Nanobody recognition of the adapter protein ClpS

A phenylalanine on a helix near the N terminus offered a broad aromatic face at one side of this binding site. The target was the ATP-dependent Clp protease adapter protein ClpS from a Caldilineaceae bacterium, and the binder was a nanobody. Every structure described here, and every gain, loss or tie in binding, was computed rather than measured.

Target sequence: MVERMDVETFLSVAMNQDDPAAAVTVPGPDIATADPEVVTDRPPADVTAPLYKVLIHNDDVTPLDYVIRILRRIFMLSQELAEHVAETAHNEEVAIVVIRPRPEAEKLVGAARLQSRADGYPLTFSLEPDE

Starting nanobody: QVQLVESGGGLVQAGGSLRLSCAASGFTGGGYIGYWYRQAPGKEREWVAAITSGDGFTRYADSVKGRFTISRDNAKNTVYLQMNSLKPEDTAVYYCNVKRLSFSRKTQDYWGQGTQVTVSA

A model of the two together, with the target as the first chain:
């Protein structure tokens, strides 16, 4: 029988499966519970503090569903936003994942790189000032 | 380096059963489609069964429906083919195939070297 879903369609269905048992080893900051009214007893945030774009780079090796899992689990993106970021990187070779102060951006990239290398993938992230 | 290794083939009498395994090494989790194909001597390779890794959706060639069952164990990156009520017509080299998409939408297509199944009358 030759009537079958093509590979891209079939994998798209498979990639909608969430694996709740696959915990990300280093979650990002608690962004999902972040309150837009963040109240702190610290001095007001330095409004001149530089922000950095976290960029994700396309490659031919890292599985697409793995990329989306990293974006969701480490960068706390929604499924829809993770798919959009992955699509942008596919079309433009690079996409902005998040924009954060440098220490947070470095922590997120470090966690994502550590996990992807442990899983055997060359997934690449970089930082760029957000001007 | 992804490698697929089939096992479980052999010689069996008609009416018997075999379970084929396809273990992936160098393959971390994620969405994929697992396939079994077979090729009898002098014939074209033909599709036998498919399974999606996520929801376990299965499809079968008409010639094996009701006799063969494809399954997977995602923790072990292994796809199985349980073959029951074997017939001499099932004699073939059985190949495991796994497909998935890369970040760049390139199809990653992996094949095993095959395992011989021989069903004697």
């Amino acid at each position: 029988m030759v009537e079958r879903m093509d590979v891209e369609t079939f994998l798209s269905v498979a990639m909608n499966q969430d694996d709740p048992a696959a915990a990300v080893t280093v979650p990002g900051p608690d962004i999902a519970t972040a309150d837009p009214e963040v109240v702190t007893d610290r001095p007001p945030a330095d409004v001149t503090a530089p922000l950095y774009k976290v960029l994700i780079h396309n490659d031919d090796v890292t599985p697409l569903d793995y990329v989306i899992r990293i974006l969701r689990r480490i960068f706390m993106l929604s499924q829809e936003l993770a798919e959009h970021v992955a699509e942008t990187a596919h079309n433009e070779e690079v996409a902005i994942v998040v924009i954060r102060p440098r220490p947070e951006a470095e922590k997120l990239v470090g966690a994502a790189r550590l996990q992807s290398r442990a899983d055997g993938y060359p997934l690449t992230f970089s930082l760029e000032p957000d001007e | 380096q992804v490698q697929l290794v089939e096992s479980g083939g052999g010689l069996v009498q008609a009416g018997g059963s075999l379970r084929l395994s396809c273990a992936a090494s160098g393959f971390t989790g994620g969405g994929y489609i697992g396939y079994w194909y077979r090729q009898a001597p002098g014939k074209e390779r033909e599709w036998v069964a498919a399974i999606t890794s996520g929801d376990g959706f299965t499809r079968y060639a008409d010639s094996v429906k009701g006799r063969f069952t494809i399954s997977r164990d995602n923790a072990k990156n292994t796809v199985y083919l349980q073959m029951n009520s074997l017939k001499p017509e099932d004699t073939a080299v059985y190949y495991c195939n796994v497909k998935r998409l890369s970040f760049s939408r390139k199809t990653q297509d992996y094949w095993g070297q095959g395992t011989q199944v021989t069903v004697s009358a």

Residues are numbered sequentially along each chain, without an antibody numbering scheme. Initially, the target's phenylalanine, Phe10, met the binder's CDR1 and CDR2, while CDR3 lay along the target's Asn58 to Leu64. Each candidate was made from, and compared with, the best design so far, called the working design.

1. Against the target, Leu101→Gly with Ser102→Gly made for a worse predicted binder. In CDR3, Leu101 had formed a backbone-to-backbone hydrogen bond with the target's Leu64, and Ser102 had rested against Asp60. The candidate had no reliable pose. Adjacent glycines may have made the loop too flexible, though neither replacement could be blamed individually.

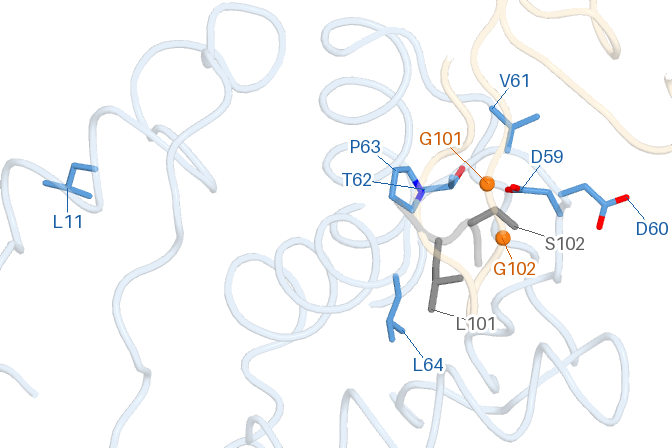
Leu101→Gly and Ser102→Gly near the target's Asp60, Pro63 and Leu64, with old side chains in gray, new ones in orange and target residues in blue. Throughout, dashed lines are the polar contacts of just the one model drawn; the text follows the consensus of the predictions, so the two can differ.

2. The Leu101→Ser replacement alone was predicted to compromise affinity. Serine could in principle make the same backbone bond to the target's Leu64, yet no dependable pose emerged. Since both candidates lacking leucine fared worse, its hydrophobic bulk may have supported the loop in a way the contacts did not reveal.

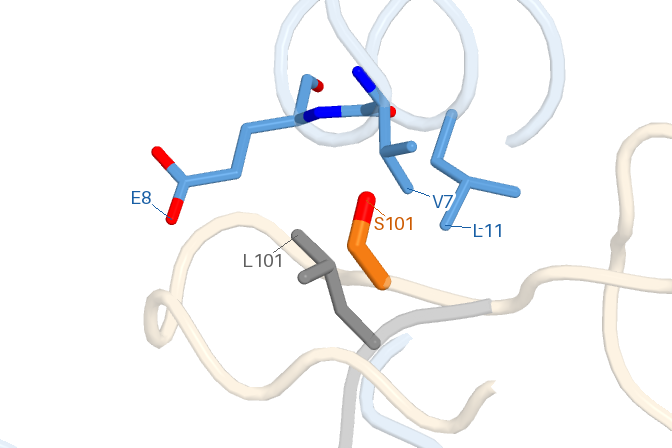
Leu101→Ser, laid onto the earlier pose, with the target's Val7, Glu8 and Leu11.

3. Introducing Ser104→Gly left predicted binding essentially intact. This CDR3 serine had packed and hydrogen-bonded against the target's Asp60 and bonded to the backbone of Asp59. Glycine lost those contacts but kept the main-chain bonds to Asn58 and Asp59, which suggested that the backbone did the essential work. With no gain, the serine stayed.

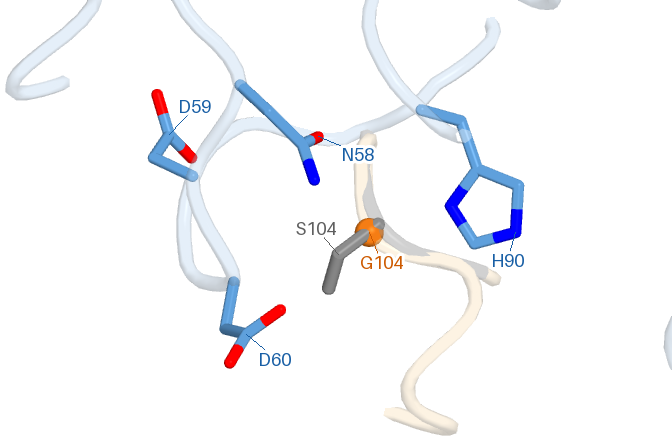
Ser104→Gly beside the target's Asn58, Asp59, Asp60 and His90.

4. Tyr35→Phe with Phe103→Trp made for a poorer binder in the prediction. Tyr35, in CDR1, had only grazed the target's Val7 and Phe10. Phe103, in CDR3, had filled a pocket lined by Ile56 through Asp59, Val67, Ala86, Ala89 and Leu123. The candidate could not be placed with confidence. Tryptophan was plausibly too large for the pocket, although the two replacements were not separated.

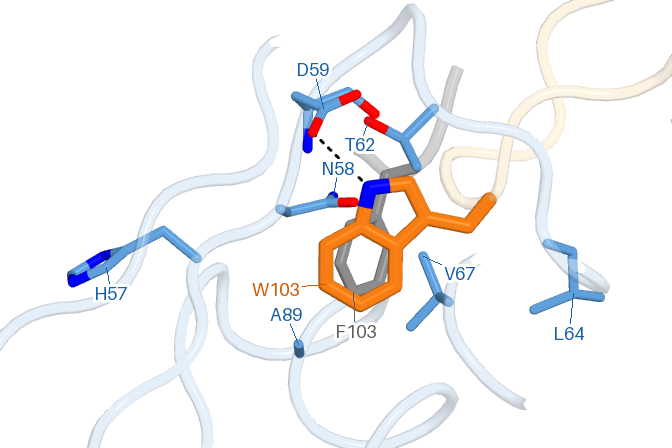
Phe103→Trp among the target's His57, Asn58, Val67 and Ala89.

5. The Arg105→Asn replacement weakened computed affinity. The CDR3 arginine had lain against the target's Leu64 and His90 and formed a salt bridge with Glu87. With asparagine, the pose became uncertain. A short, neutral amide presumably supplied neither the reach nor the charge that suited this spot.

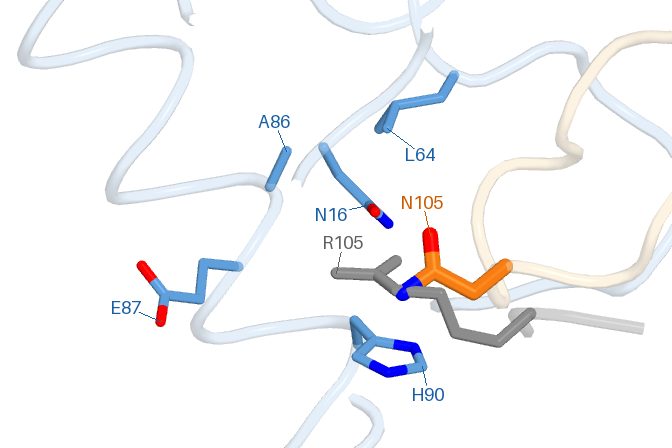
Arg105→Asn near the target's Leu64, Glu87 and His90.

6. Introducing Arg100→Trp raised predicted binding. Arginine at this CDR3 position had simply packed on the target's Pro63. Tryptophan kept that contact, reached Tyr121 and hydrogen-bonded to the backbone of Val61, probably because an indole combines a flat surface with a donor group. As the pose shifted, the binder's Phe27 met Tyr121 and its Thr28 formed a backbone bond with Asp119, while bonds from Gly31 to the target's Asp65 and from Gln108 to Val61 disappeared. This candidate became the working design.

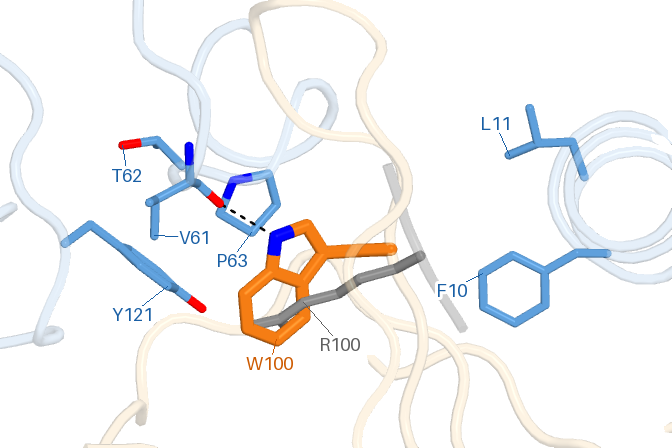
Arg100→Trp with the target's Val61, Pro63 and Tyr121.

7. Against the target, Gly29→Phe with Trp100→Arg made for a far worse predicted binder. The backbone of Gly29, in CDR1, had bonded to the target's Arg69, and Trp100 had joined Val61, Pro63 and Tyr121. No trustworthy pose remained. The reversion surrendered the previous gain, but the starting design had docked with arginine there, so the bulky phenylalanine probably did additional harm.

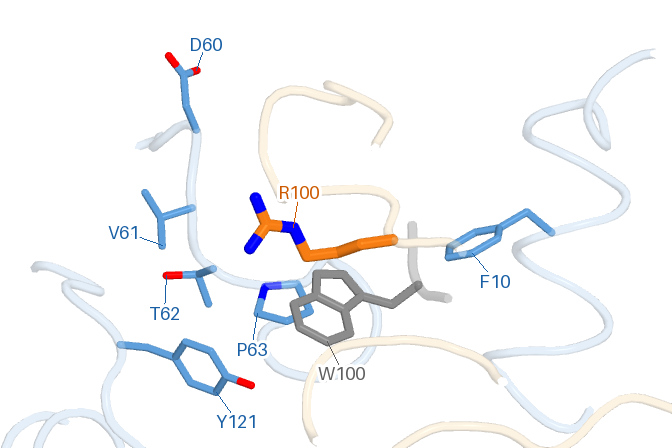
Trp100→Arg near the target's Val61, Pro63 and Tyr121.

8. The Gly26→Asp replacement was predicted to reduce affinity. This CDR1 glycine had scarcely touched the target's Gly120. Aspartate gained a backbone bond to Tyr121 but brought its negative charge close to Asp119. The binder shifted and made new contacts with the target's Asp65, Met15 and Pro20, yet lost the Phe27 packing and the Thr28 backbone bond. Charge repulsion was a likely cause.

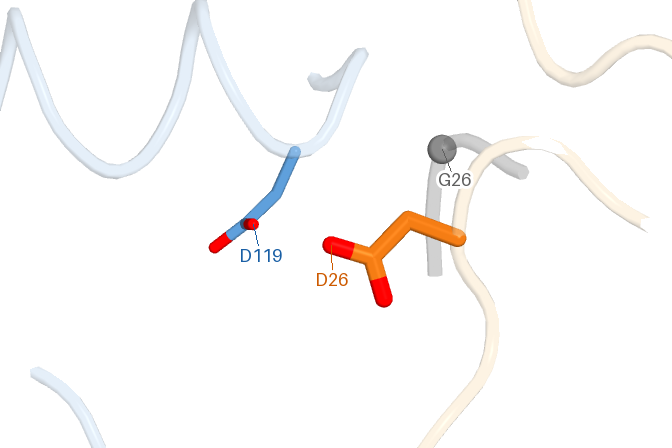
Gly26→Asp near the target's Asp119, with the old binder laid onto the new pose.

9. Introducing Ile33→Met with Phe57→His left modelled binding about the same. In CDR1, methionine retained isoleucine's packing on the target's Phe10 and also reached Met5. Neither residue at CDR2 position 57 made a stable contact in this comparison. The shifted pose brought the binder's Thr52 against Val13, but the added contacts yielded no evident benefit, and the pair was not kept.

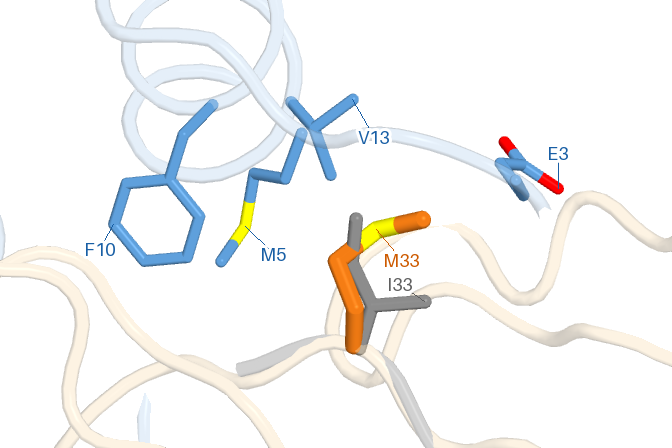
Ile33→Met with the target's Met5, Phe10 and Val13, the old binder laid onto the new pose.

10. Thr28→Phe made for a much poorer predicted binder. Threonine had held CDR1 to the target's Asp119 through a backbone bond. Phenylalanine lost it and merely brushed Tyr121, and the neighboring Phe27 came off that tyrosine as the pose moved. The large ring apparently could not be accommodated with the loop in place.

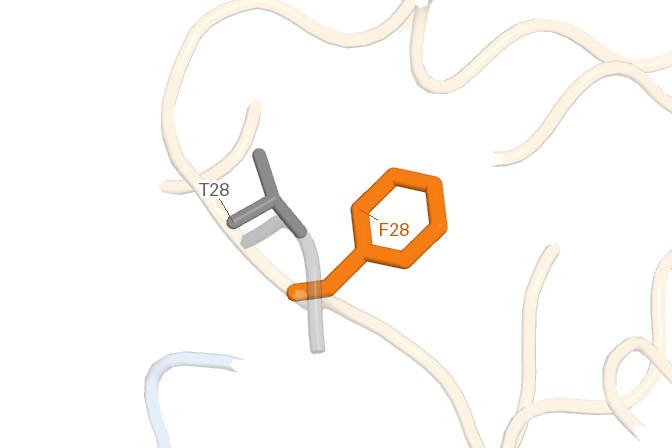
Thr28→Phe, with the old binder laid onto the new pose and no target residue near enough to be drawn.

11. The Phe27→Ser replacement severely compromised computed affinity. Packing on the target's Tyr121 gave way to a backbone hydrogen bond with that residue, and the binder's Thr28 lost its bond to Asp119. The two CDR1 contacts thus seemed interdependent, with the aromatic ring helping to position the adjacent backbone.

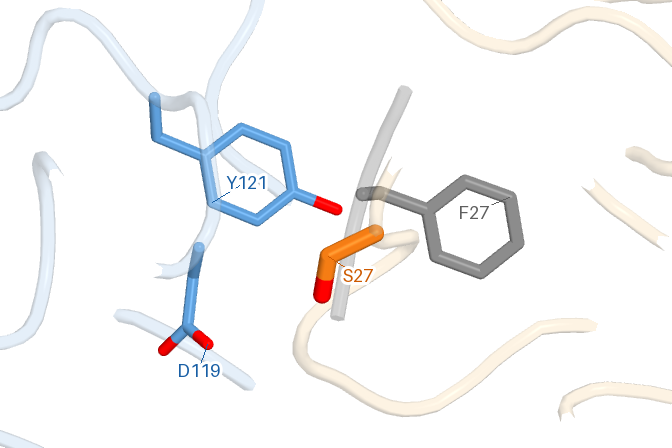
Phe27→Ser beside the target's Asp119 and Tyr121.

12. Introducing Ile33→Val raised predicted binding. Valine packed on the target's Phe10 as isoleucine had, but the pose adjusted so that the binder's Ala50 also met Phe10 and the Thr28 backbone bonded to Tyr121. A side chain shorter by one carbon may have let the surfaces settle together. The replacement joined Trp100 in the working design.

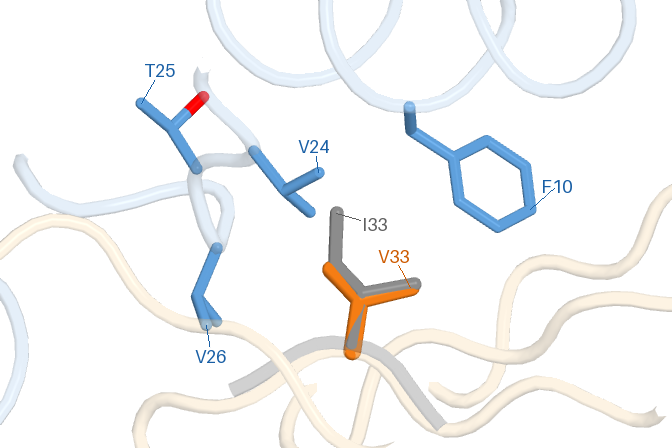
Ile33→Val with the target's Phe10, Val24, Thr25 and Val26, the old binder laid onto the new pose.

13. Against the target, Lys106→Arg made for a worse binder in the calculation. Both CDR3 side chains packed on the target's Asp60 and formed a salt bridge with it. Away from the replacement, the backbone bond from the binder's Thr28 to Tyr121 was lost. The local contacts did not explain the decline.

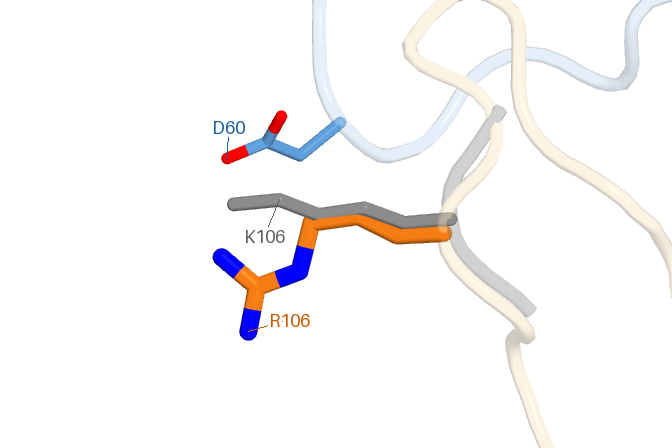
Lys106→Arg beside the target's Asp60.

14. The Tyr35→Asp and Phe103→Leu replacements together boosted predicted affinity. Position 35 went from a faint touch on the target's Phe10 to no persistent contact. Leucine filled less of the pocket than phenylalanine but kept packing on Asn58, Val67 and Ala86, along with the backbone bond to Thr62. In CDR1, Thr28 traded a hydrogen bond to Asp119 for packing, while the backbones of Gly30 and Gly31 bonded to Tyr121 and Asp65, respectively. A smaller pocket residue may have eased the overall fit, but neither replacement was tested alone. Both were carried forward.

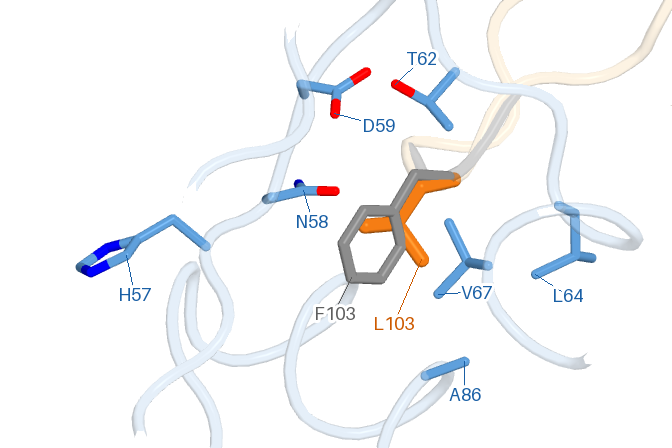
Phe103→Leu among the target's Asn58, Thr62, Val67 and Ala86.

15. Introducing Phe57→Leu left predicted binding roughly unchanged. In the working design, this CDR2 ring now lay on the target's Phe10 and Val13. Leucine made no lasting contact, and the shifted pose separated the binder's Ala50 and Arg59 from Phe10, and its Val33 from Leu11. That these losses cost so little suggested a tolerant edge of the interface. Phenylalanine was retained.

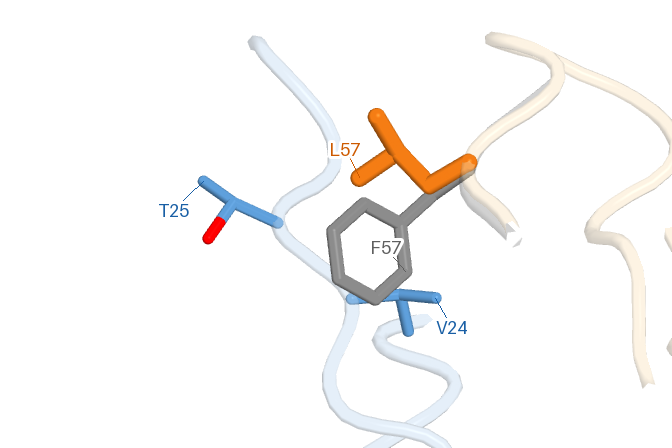
Phe57→Leu with the target's Val24 and Thr25, the old binder laid onto the new pose.

The best design overall was candidate 14, carrying Ile33→Val, Tyr35→Asp, Arg100→Trp and Phe103→Leu. It was predicted to bind far better than the starting nanobody, with a confidently modelled interface.

Final nanobody: QVQLVESGGGLVQAGGSLRLSCAASGFTGGGYVGDWYRQAPGKEREWVAAITSGDGFTRYADSVKGRFTISRDNAKNTVYLQMNSLKPEDTAVYYCNVKWLSLSRKTQDYWGQGTQVTVSA

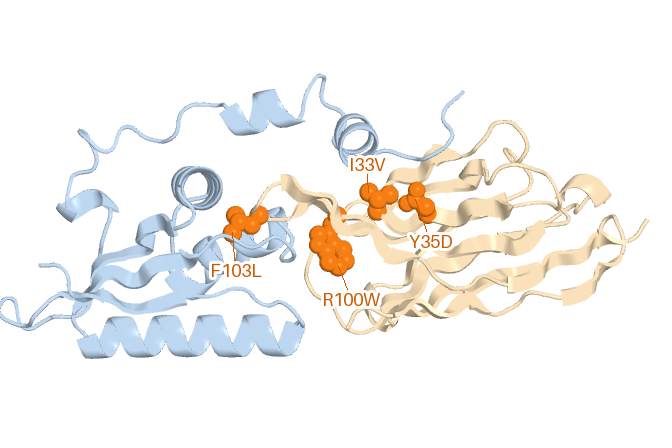
The whole final complex, with the target in pale blue, the binder in pale orange and side chains differing from the start as orange spheres.

The predictions favored a CDR3 that bonded through its backbone to the target's Asn58 to Leu64 stretch. Within that loop, they favored tryptophan at 100 against Pro63 and Tyr121, leucine at 101, arginine at 105 for Glu87, and lysine at 106 for Asp60. The pocket accepted a medium-sized hydrophobic residue at 103, with leucine succeeding in the company of Asp35. In CDR1, the preferred arrangement was an aromatic ring at 27 on Tyr121, a small threonine at 28 beside Asp119, and a compact valine at 33 on Phe10. Binder positions 57 and 104 tolerated the changes tried. The features to avoid were negative charge near the target's Asp119, bulk at 28 and probably at 29 and 103, and small side chains at 27, 101 or 105.